Editing a nanobody against the anti-sigma F factor antagonist

Target, the anti-sigma F factor antagonist: MQIDFEMTDEILIASLNGELDHHTGAVIREEIDKTIDAFHSRHLIFNFEKVSFMDSSGIGVIMGRYNKITQLGGKLLITGCNEYIDRILDMSGIYTIAVRMTTLEEAIEKMKTETSEEEVEGSDR

Starting nanobody, numbered sequentially along the chain: EVQLVESGGGLVQAGESLRLSCAASGSISSNYDAGWYRQPPGKQREGVAAIGSNGETYYAESVKGRFAISKANAKNTVYLQMNSLRPEDTAVYYCKVWQGRSSYWGQGTQVTVSS

Predicted complex (target, then binder):
């Protein structure tokens, strides 16, 4: 499992490569949290384009990051899932708390628009 | 109110080094976090390095092993040592400081790395 981070103002982009499971989940959780704290990130985008496998431990990683980001007043977006991962996230209820986006570029643009609107929009009504 | 001024940018050849400085003034305390960002031509501003009030440092993958962030609390100054520069490092470099619930940006300094 490999994680690449990109920072744009208050947005942390975490691009995962490989498997998100019991063996990798703890390290992924720690690395994301430390990076959020270091750059004072408010929003998080998971890029799952290269994620090949996920189990219930991966759901916990996502849920934990959602709780952290929400306490900071931000949003969690998920992009790039293949059909297998997408079904897991849908069946587990993740898309009721995280915003599903098709591409990373769309996710970035959505977060820029919401940041400019200063939350006065909520879900953009 | 905190004001940040970056300096130390310029034109260098690939493989050379530069040291950027970010001097903080105004109502700045010793308990702040700081970071460096850069905006390459035609691209979005991206985080490069950060240092906490406790001295712990973090780096973007593209600069690990080449860049080093530091700060001198007695001078309220943050540094970015940039070694082994590449043309891809060409950007306007910005300093950012987080203090309390506020954050502050510098005006930026240009770094241009020619091949």
């Amino acid at each position: 499992m490999q994680i690449d981070f990109e920072m744009t103002d208050e947005i942390l982009i975490a691009s995962l490569n490989g498997e998100l499971d019991h063996h990798t989940g703890a390290v992924i959780r720690e690395e994301i949290d430390k990076t959020i704290d270091a750059f004072h990130s408010r929003h998080l985008i998971f890029n799952f384009e290269k994620v090949s496998f996920m189990d219930s431990s991966g759901i916990g990683v996502i849920m934990g990051r959602y709780n952290k980001i929400t306490q900071l007043g931000g949003k969690l977006l998920i992009t790039g899932c293949n059909e297998y991962i997408d079904r897991i996230l849908d069946m587990s209820g993740i898309y009721t708390i995280a915003v599903r986006m098709t591409t990373l570029e769309e996710a970035i643009e959505k977060m820029k628009t919401e940041t400019s609107e200063e939350e006065v929009e909520g879900s953009d009504r | 109110e905190v004001q940040l001024v970056e300096s130390g940018g310029g034109l260098v050849q690939a493989g050379e080094s530069l040291r950027l400085s970010c001097a903080a003034s105004g109502s700045i305390s010793s308990n702040y976090d700081a970071g460096w960002y850069r905006q390459p031509p035609g691209k979005q501003r991206e985080g490069v390095a950060a240092i906490g009030s406790n001295g712990e440092t973090y780096y973007a993958e593209s600069v690990k092993g080449r860049f080093a962030i530091s700060k001198a609390n007695a001078k309220n100054t943050v540094y970015l040592q940039m070694n082994s520069l590449r043309p891809e490092d060409t950007a306007v470099y910005y300093c950012k400081v987080w203090q309390g619930r506020s954050s502050y940006w510098g005006q930026g300094t240009q770094v241009t790395v020619s091949s």

All structures and outcomes here are computer predictions, not laboratory measurements.

Design 1. The starting nanobody is our baseline, and the edit is A50L. Binder Ala50, in CDR2, rests against Ala38 and Phe39 on a target helix. Were the binder to take on A50L, the predicted result would be a large loss of binding. The complex no longer has a reliable modelled arrangement. A likely reason is that alanine's methyl group fits a space too tight for leucine.

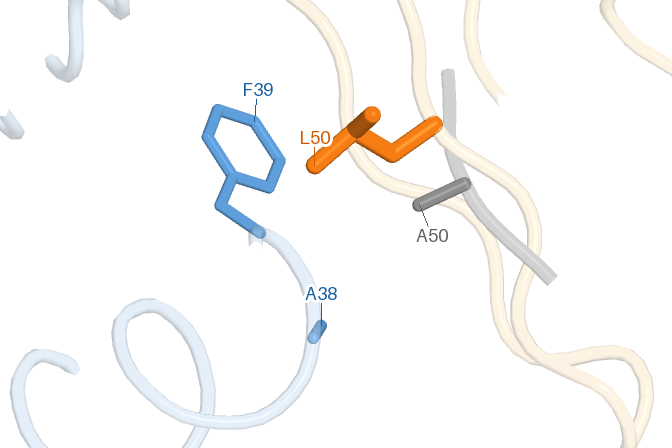
A50L beside target Ala38 and Phe39, with the old side chain in gray, the new one in orange and target residues in blue. In every panel, a dashed line is a polar contact in that particular model; the description keeps to bonds found in a majority of the models.

Design 2. W98S changes binder Trp98, in CDR3, which lies against the target's Phe39 and His40. The edit probably impairs binding, and by a wide predicted margin. The nanobody cannot be placed on the target with confidence. Serine offers almost none of tryptophan's broad, flat surface, which presumably suits those two ring-bearing neighbours.

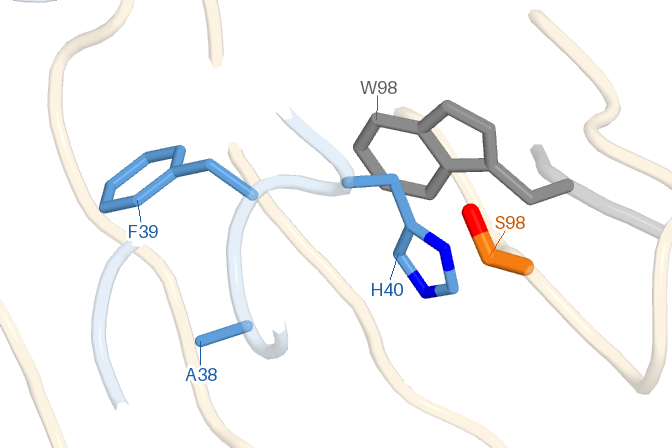
W98S with target Ala38, Phe39 and His40.

Design 3. A50Y puts tyrosine where the binder's alanine meets target Ala38 and Phe39. Set against the baseline, the prediction reads much worse. No trustworthy contacts emerge. Pairing an aromatic ring with Phe39 is chemically reasonable, but stacking takes room, and there may be little between CDR2 and the helix.

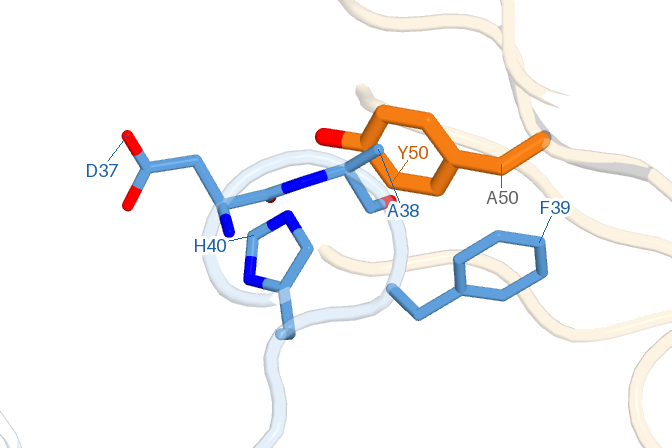
A50Y laid onto the earlier design's pose, with target Asp37, Ala38, Phe39 and His40.

Design 4. Binder Asp33, in CDR1, touches target His40 and forms a hydrogen bond with it. It is through D33R that the binder is modified, and its predicted affinity falls sharply. The binding geometry becomes uncertain. Aspartate is short and accepts hydrogen bonds, whereas arginine is long, positive and a donor, so it may be a poor partner for this histidine.

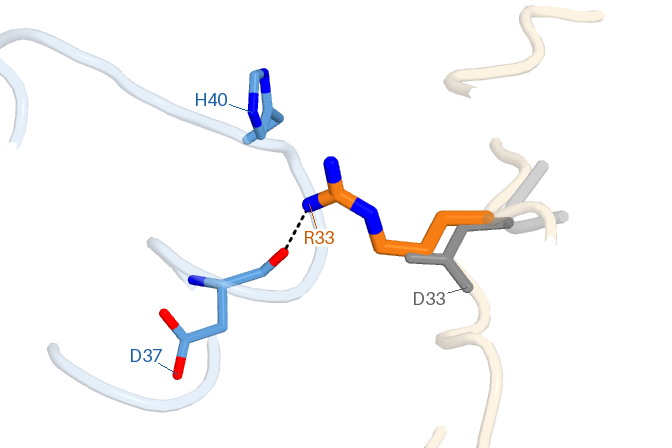
D33R near target Asp37 and His40.

Design 5. Let's talk about D33M, which replaces the binder's hydrogen-bonding partner for target His40 with methionine. It hurts predicted binding badly, and no dependable complex results. Methionine can supply nonpolar contact, but its sulfur is a weak acceptor, which suggests that contact alone does not satisfy this site.

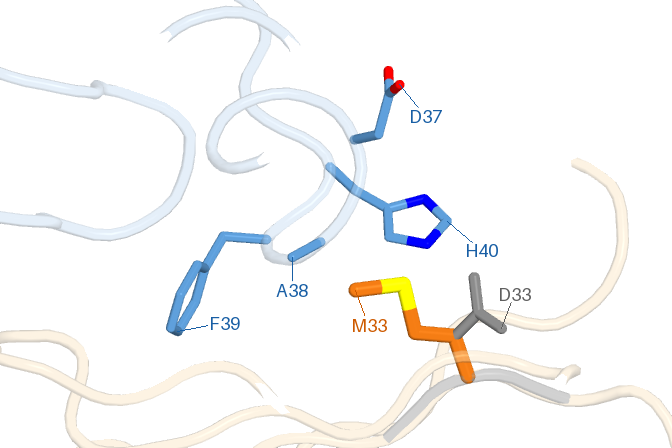
D33M overlaid on the earlier design's pose, with target Asp37, Ala38, Phe39 and His40.

Design 6. W98L exchanges the binder's indole, which covers target Phe39 and His40, for a branched aliphatic side chain. Were the binder to take on this edit, the expected result would be far weaker binding. Leucine's contacts cannot be assigned with confidence. Being hydrophobic is apparently insufficient here; size and flatness may matter too.

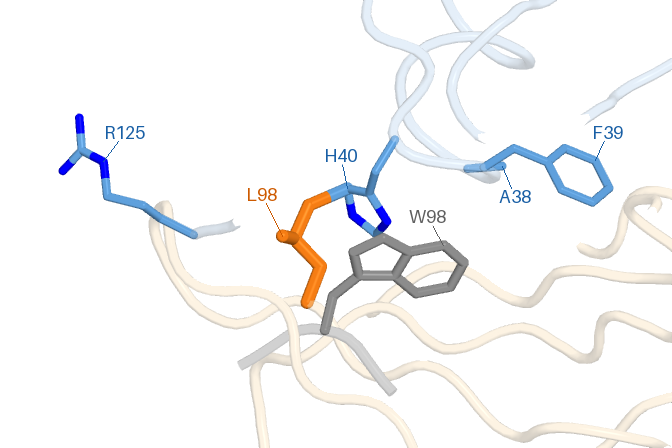
W98L among target Ala38, Phe39, His40 and Arg125.

Design 7. D33Y substitutes tyrosine for the binder aspartate bonded to target His40. On the prediction, it probably impairs binding severely. The partners find no convincing fit. Tyrosine can form hydrogen bonds, but its hydroxyl sits at the end of a bulky ring, perhaps well beyond the spot that aspartate's oxygens occupy.

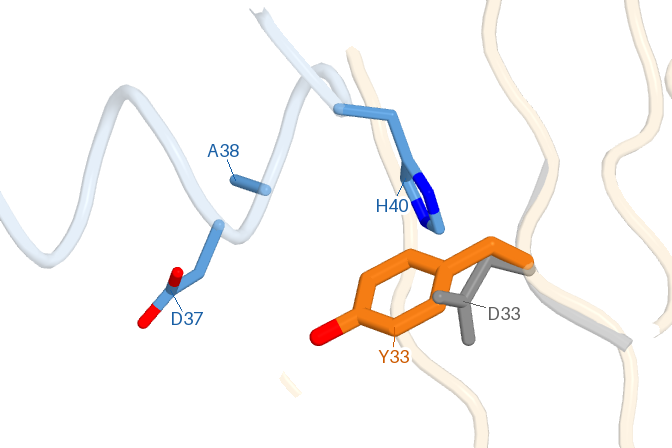
D33Y superimposed on the earlier design's pose, beside target Asp37, Ala38 and His40.

Design 8. D33S shortens the binder side chain that reaches target His40 while keeping it polar. Compared with the baseline, computed binding is worse, though the loss is less drastic than with arginine, methionine or tyrosine. The placement is again unreliable. Serine's hydroxyl may be a partial substitute that lacks the reach for a good hydrogen bond.

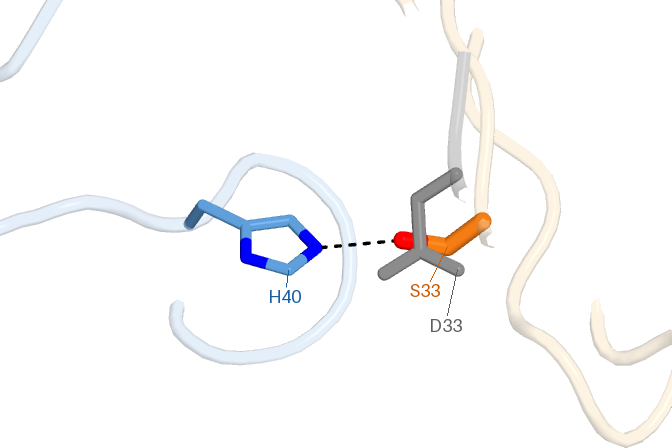
D33S next to target His40.

Design 9. The baseline still has Asp33 touching and hydrogen bonding to target His40. The binder is modified through D33Q, and its predicted affinity holds about steady. Gln33 keeps the hydrogen bond but not the packing, so an amide can apparently stand in for the carboxylate, and negative charge seems dispensable. Elsewhere, binder Glu56 gains a salt bridge to target Lys34, binder Arg45 loses one to target Asp9, and binder Glu61 meets the like-charged target Asp4. These changes may offset one another. The edit is not carried forward.

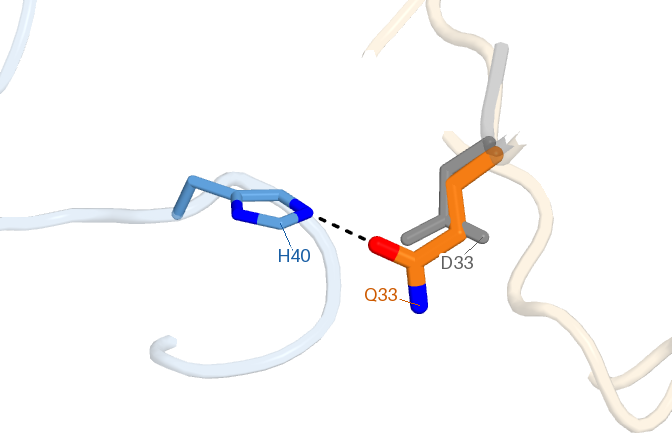
D33Q alongside target His40.

Design 10. Let's talk about W98F, which leaves a single ring where the binder's tryptophan contacts target Phe39 and His40. It hurts predicted binding, though less than serine or leucine does. The complex is too uncertain to show what phenylalanine touches. The milder loss suggests that a smaller aromatic face does part of the indole's job.

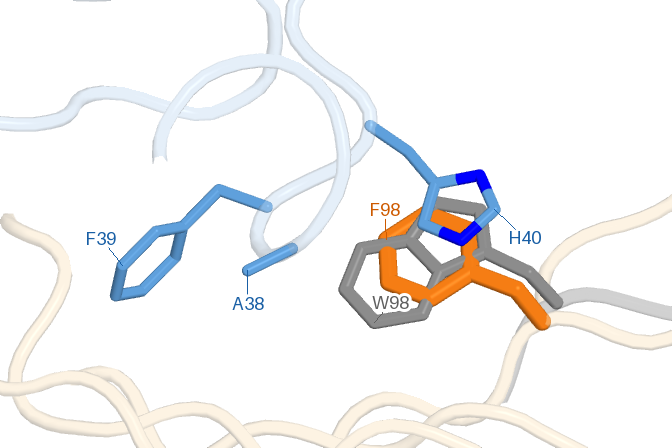
W98F beside target Ala38, Phe39 and His40.

Design 11. D33G removes the binder side chain that bonds to target His40. Were the binder to adopt it, the modelled result would be a steep loss of binding. No well-defined complex remains. Glycine cannot provide the side-chain hydrogen bond, and its flexibility may also loosen CDR1.

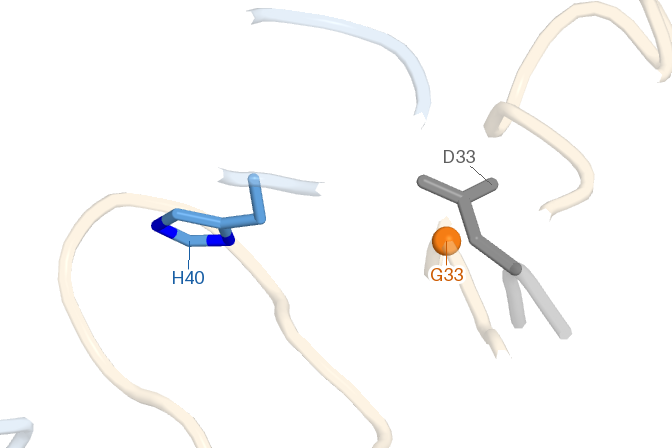
D33G with target His40.

Design 12. W98V places valine at the binder position that leans on target Phe39 and His40. It probably impairs binding, and the computed drop is large. Where the nanobody sits becomes unclear. Short and branched near the backbone, valine is unlikely to span both target residues as tryptophan does.

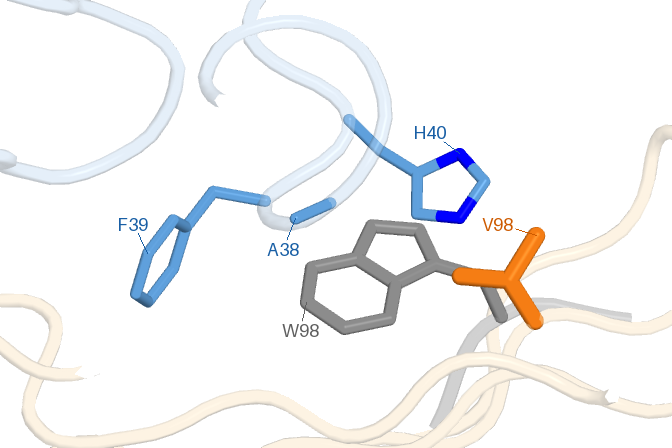
W98V near target Ala38, Phe39 and His40.

Design 13. A50W trades the binder methyl group facing target Ala38 and Phe39 for the largest side chain available. Measured against the baseline in prediction, binding comes out far worse. There is no credible arrangement to inspect. As with leucine and tyrosine, the simplest inference is that the added bulk keeps the helix from approaching.

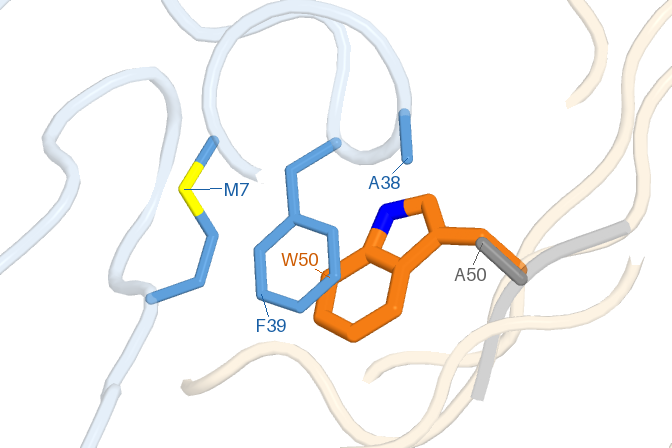
A50W with target Met7, Ala38 and Phe39.

Design 14. Binder Ala50 remains tucked against target Ala38 and Phe39. It is through A50F that the binder changes, and its expected affinity falls a long way. The new contacts are unresolved. Since phenylalanine lacks tyrosine's hydroxyl and also suffers a large loss, size is a better explanation than polarity.

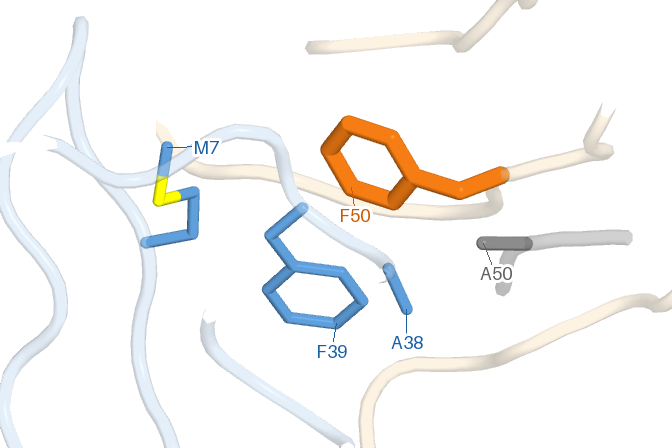
A50F beside target Met7, Ala38 and Phe39.

Design 15. Let's talk about Y58V, in CDR2, where binder Tyr58 lies against Lys34 and Ala38 of the target helix. It helps predicted binding and becomes the baseline. Val58 keeps both neighbours and adds target Thr35 and Phe39 as the nanobody shifts position, so a more compact side chain may let the helix settle closer. In the shift, binder Lys96 replaces binder Arg45 as the salt-bridge partner of target Asp9, and binder Glu61 comes against target Asp4 despite their like charges. The gain may therefore reflect the whole rearrangement.

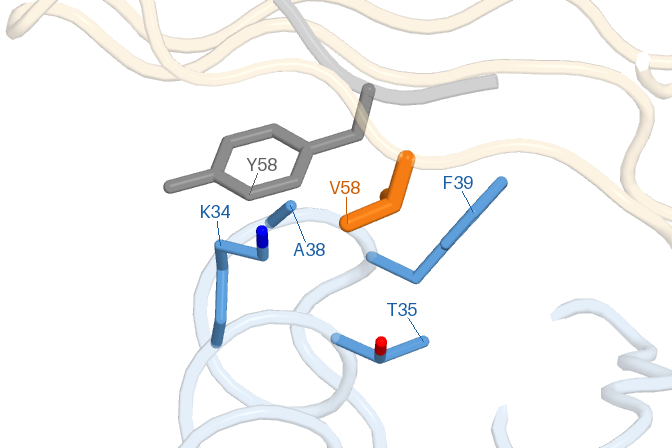
Y58V with target Lys34, Thr35, Ala38 and Phe39.

Design 16. K96R alters binder Lys96, in CDR3, which now forms a salt bridge with Asp9 in a target loop. Were the binder to take on K96R, the predicted result would be improved binding. Arg96 hydrogen bonds to the backbone of Asp9 and pairs with target Glu10, while binder Arg45 recovers its salt bridge to Asp9. The charge is unchanged, so the benefit likely comes from arginine's longer reach and multiple donors. The baseline is now Y58V+K96R.

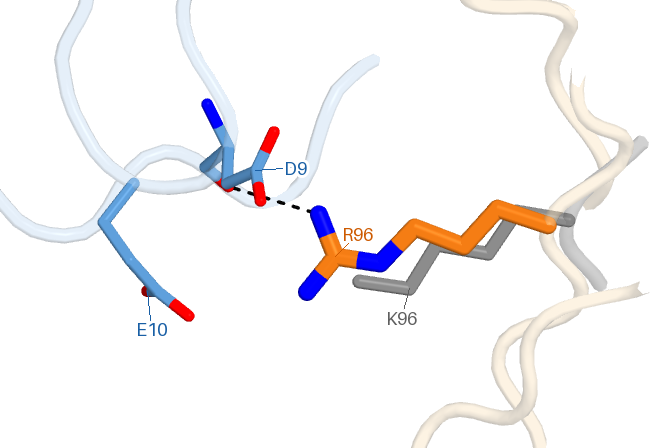
K96R beside target Asp9 and Glu10.

Design 17. R96V swaps valine for the binder arginine that holds target Glu10 and the backbone of Asp9. It probably impairs binding, heavily so in the prediction. Val96 makes no consistent contact with the target, and binder Trp105 loses touch with Asp9. A new contact between binder Gln44 and target Lys112 does not compensate. The acidic loop appears to need a long, positive partner, and Arg96 stays.

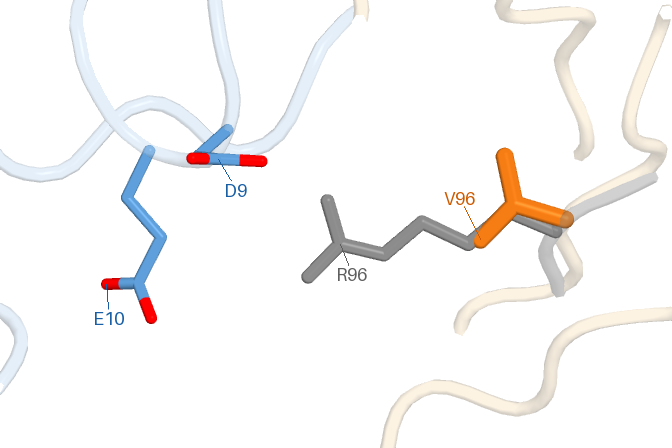
R96V near target Asp9 and Glu10.

Design 18. V58L adds a carbon to the binder side chain that contacts target Lys34, Thr35, Ala38 and Phe39. Set against the baseline, predicted binding is better. Leu58 touches the same residues, while binder Glu56 loses contact with Lys34, so the contacts alone do not explain the gain. Leucine may simply fill the space more snugly. It is carried forward with Arg96 as the new baseline.

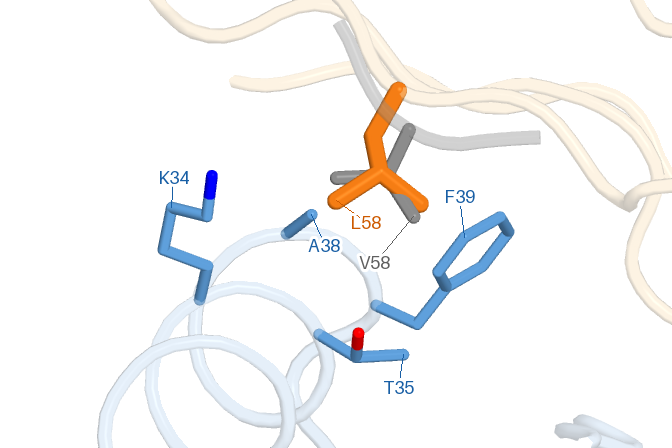
V58L among target Lys34, Thr35, Ala38 and Phe39.

Design 19. Binder Gly100, in CDR3, has no lasting contact with the target. It is through G100D that the binder is modified, and its predicted affinity stays about level. Asp100 finds no regular partner either, presumably because it lies away from the interface. The baseline keeps glycine.

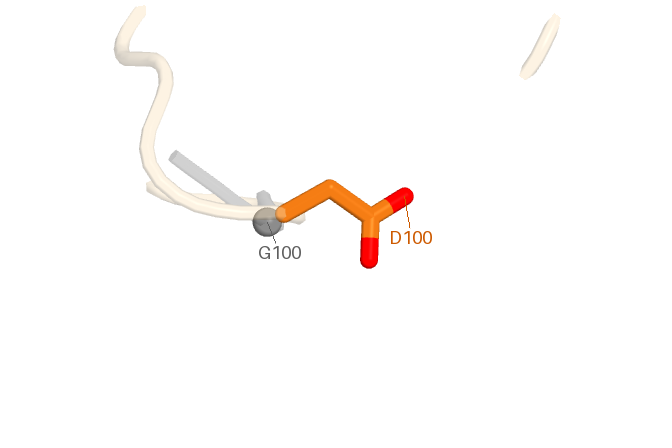
G100D, with no target residue close enough to be drawn.

The best design overall is design 18, which carries Y58L+K96R relative to the start and is predicted to bind far better than the starting nanobody, with a confidently modelled interface.

Final sequence: EVQLVESGGGLVQAGESLRLSCAASGSISSNYDAGWYRQPPGKQREGVAAIGSNGETLYAESVKGRFAISKANAKNTVYLQMNSLRPEDTAVYYCRVWQGRSSYWGQGTQVTVSS

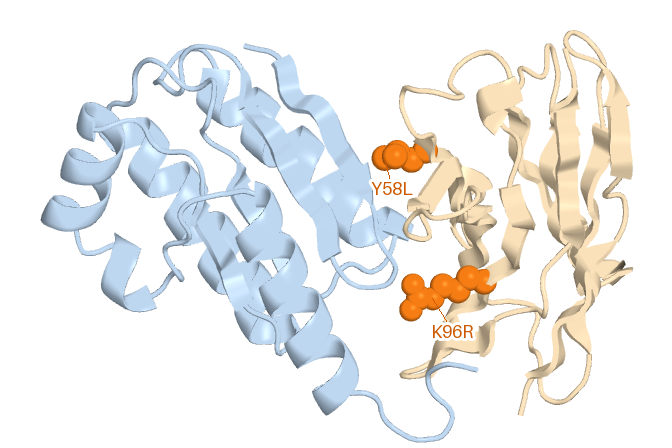
The whole final complex, with the target in pale blue, the binder in pale orange and the side chains changed by Y58L+K96R as orange spheres.

What does this target want from a binder? Along the target helix from Lys34 to Phe39, the predictions favor nonpolar side chains of closely matched size. Binder position 58 does best with leucine, followed by valine and then tyrosine. Position 50 favors its small alanine over every bulky replacement tried. Around target Phe39 and His40, they favor a large aromatic at binder position 98, with tryptophan ahead of phenylalanine, and a medium-length hydrogen-bonding residue at position 33, either aspartate or glutamine.

At the target's acidic loop, the predictions favor arginine at binder position 96, engaging Glu10 and the Asp9 backbone while binder Arg45 pairs with the Asp9 side chain. Other framework residues also take part in the modelled interface: binder Gly47 makes a backbone-to-backbone hydrogen bond with target Met7, binder Tyr37 meets target Phe39, and binder Trp105 lies against target Asp9 and Arg125. None of these framework positions is edited, so their preferences are untested.

The changes to avoid, on these predictions, are added bulk at binder position 50, a smaller side chain at 98, a short nonpolar residue at 96, and a tiny, nonpolar, aromatic or positive residue at 33.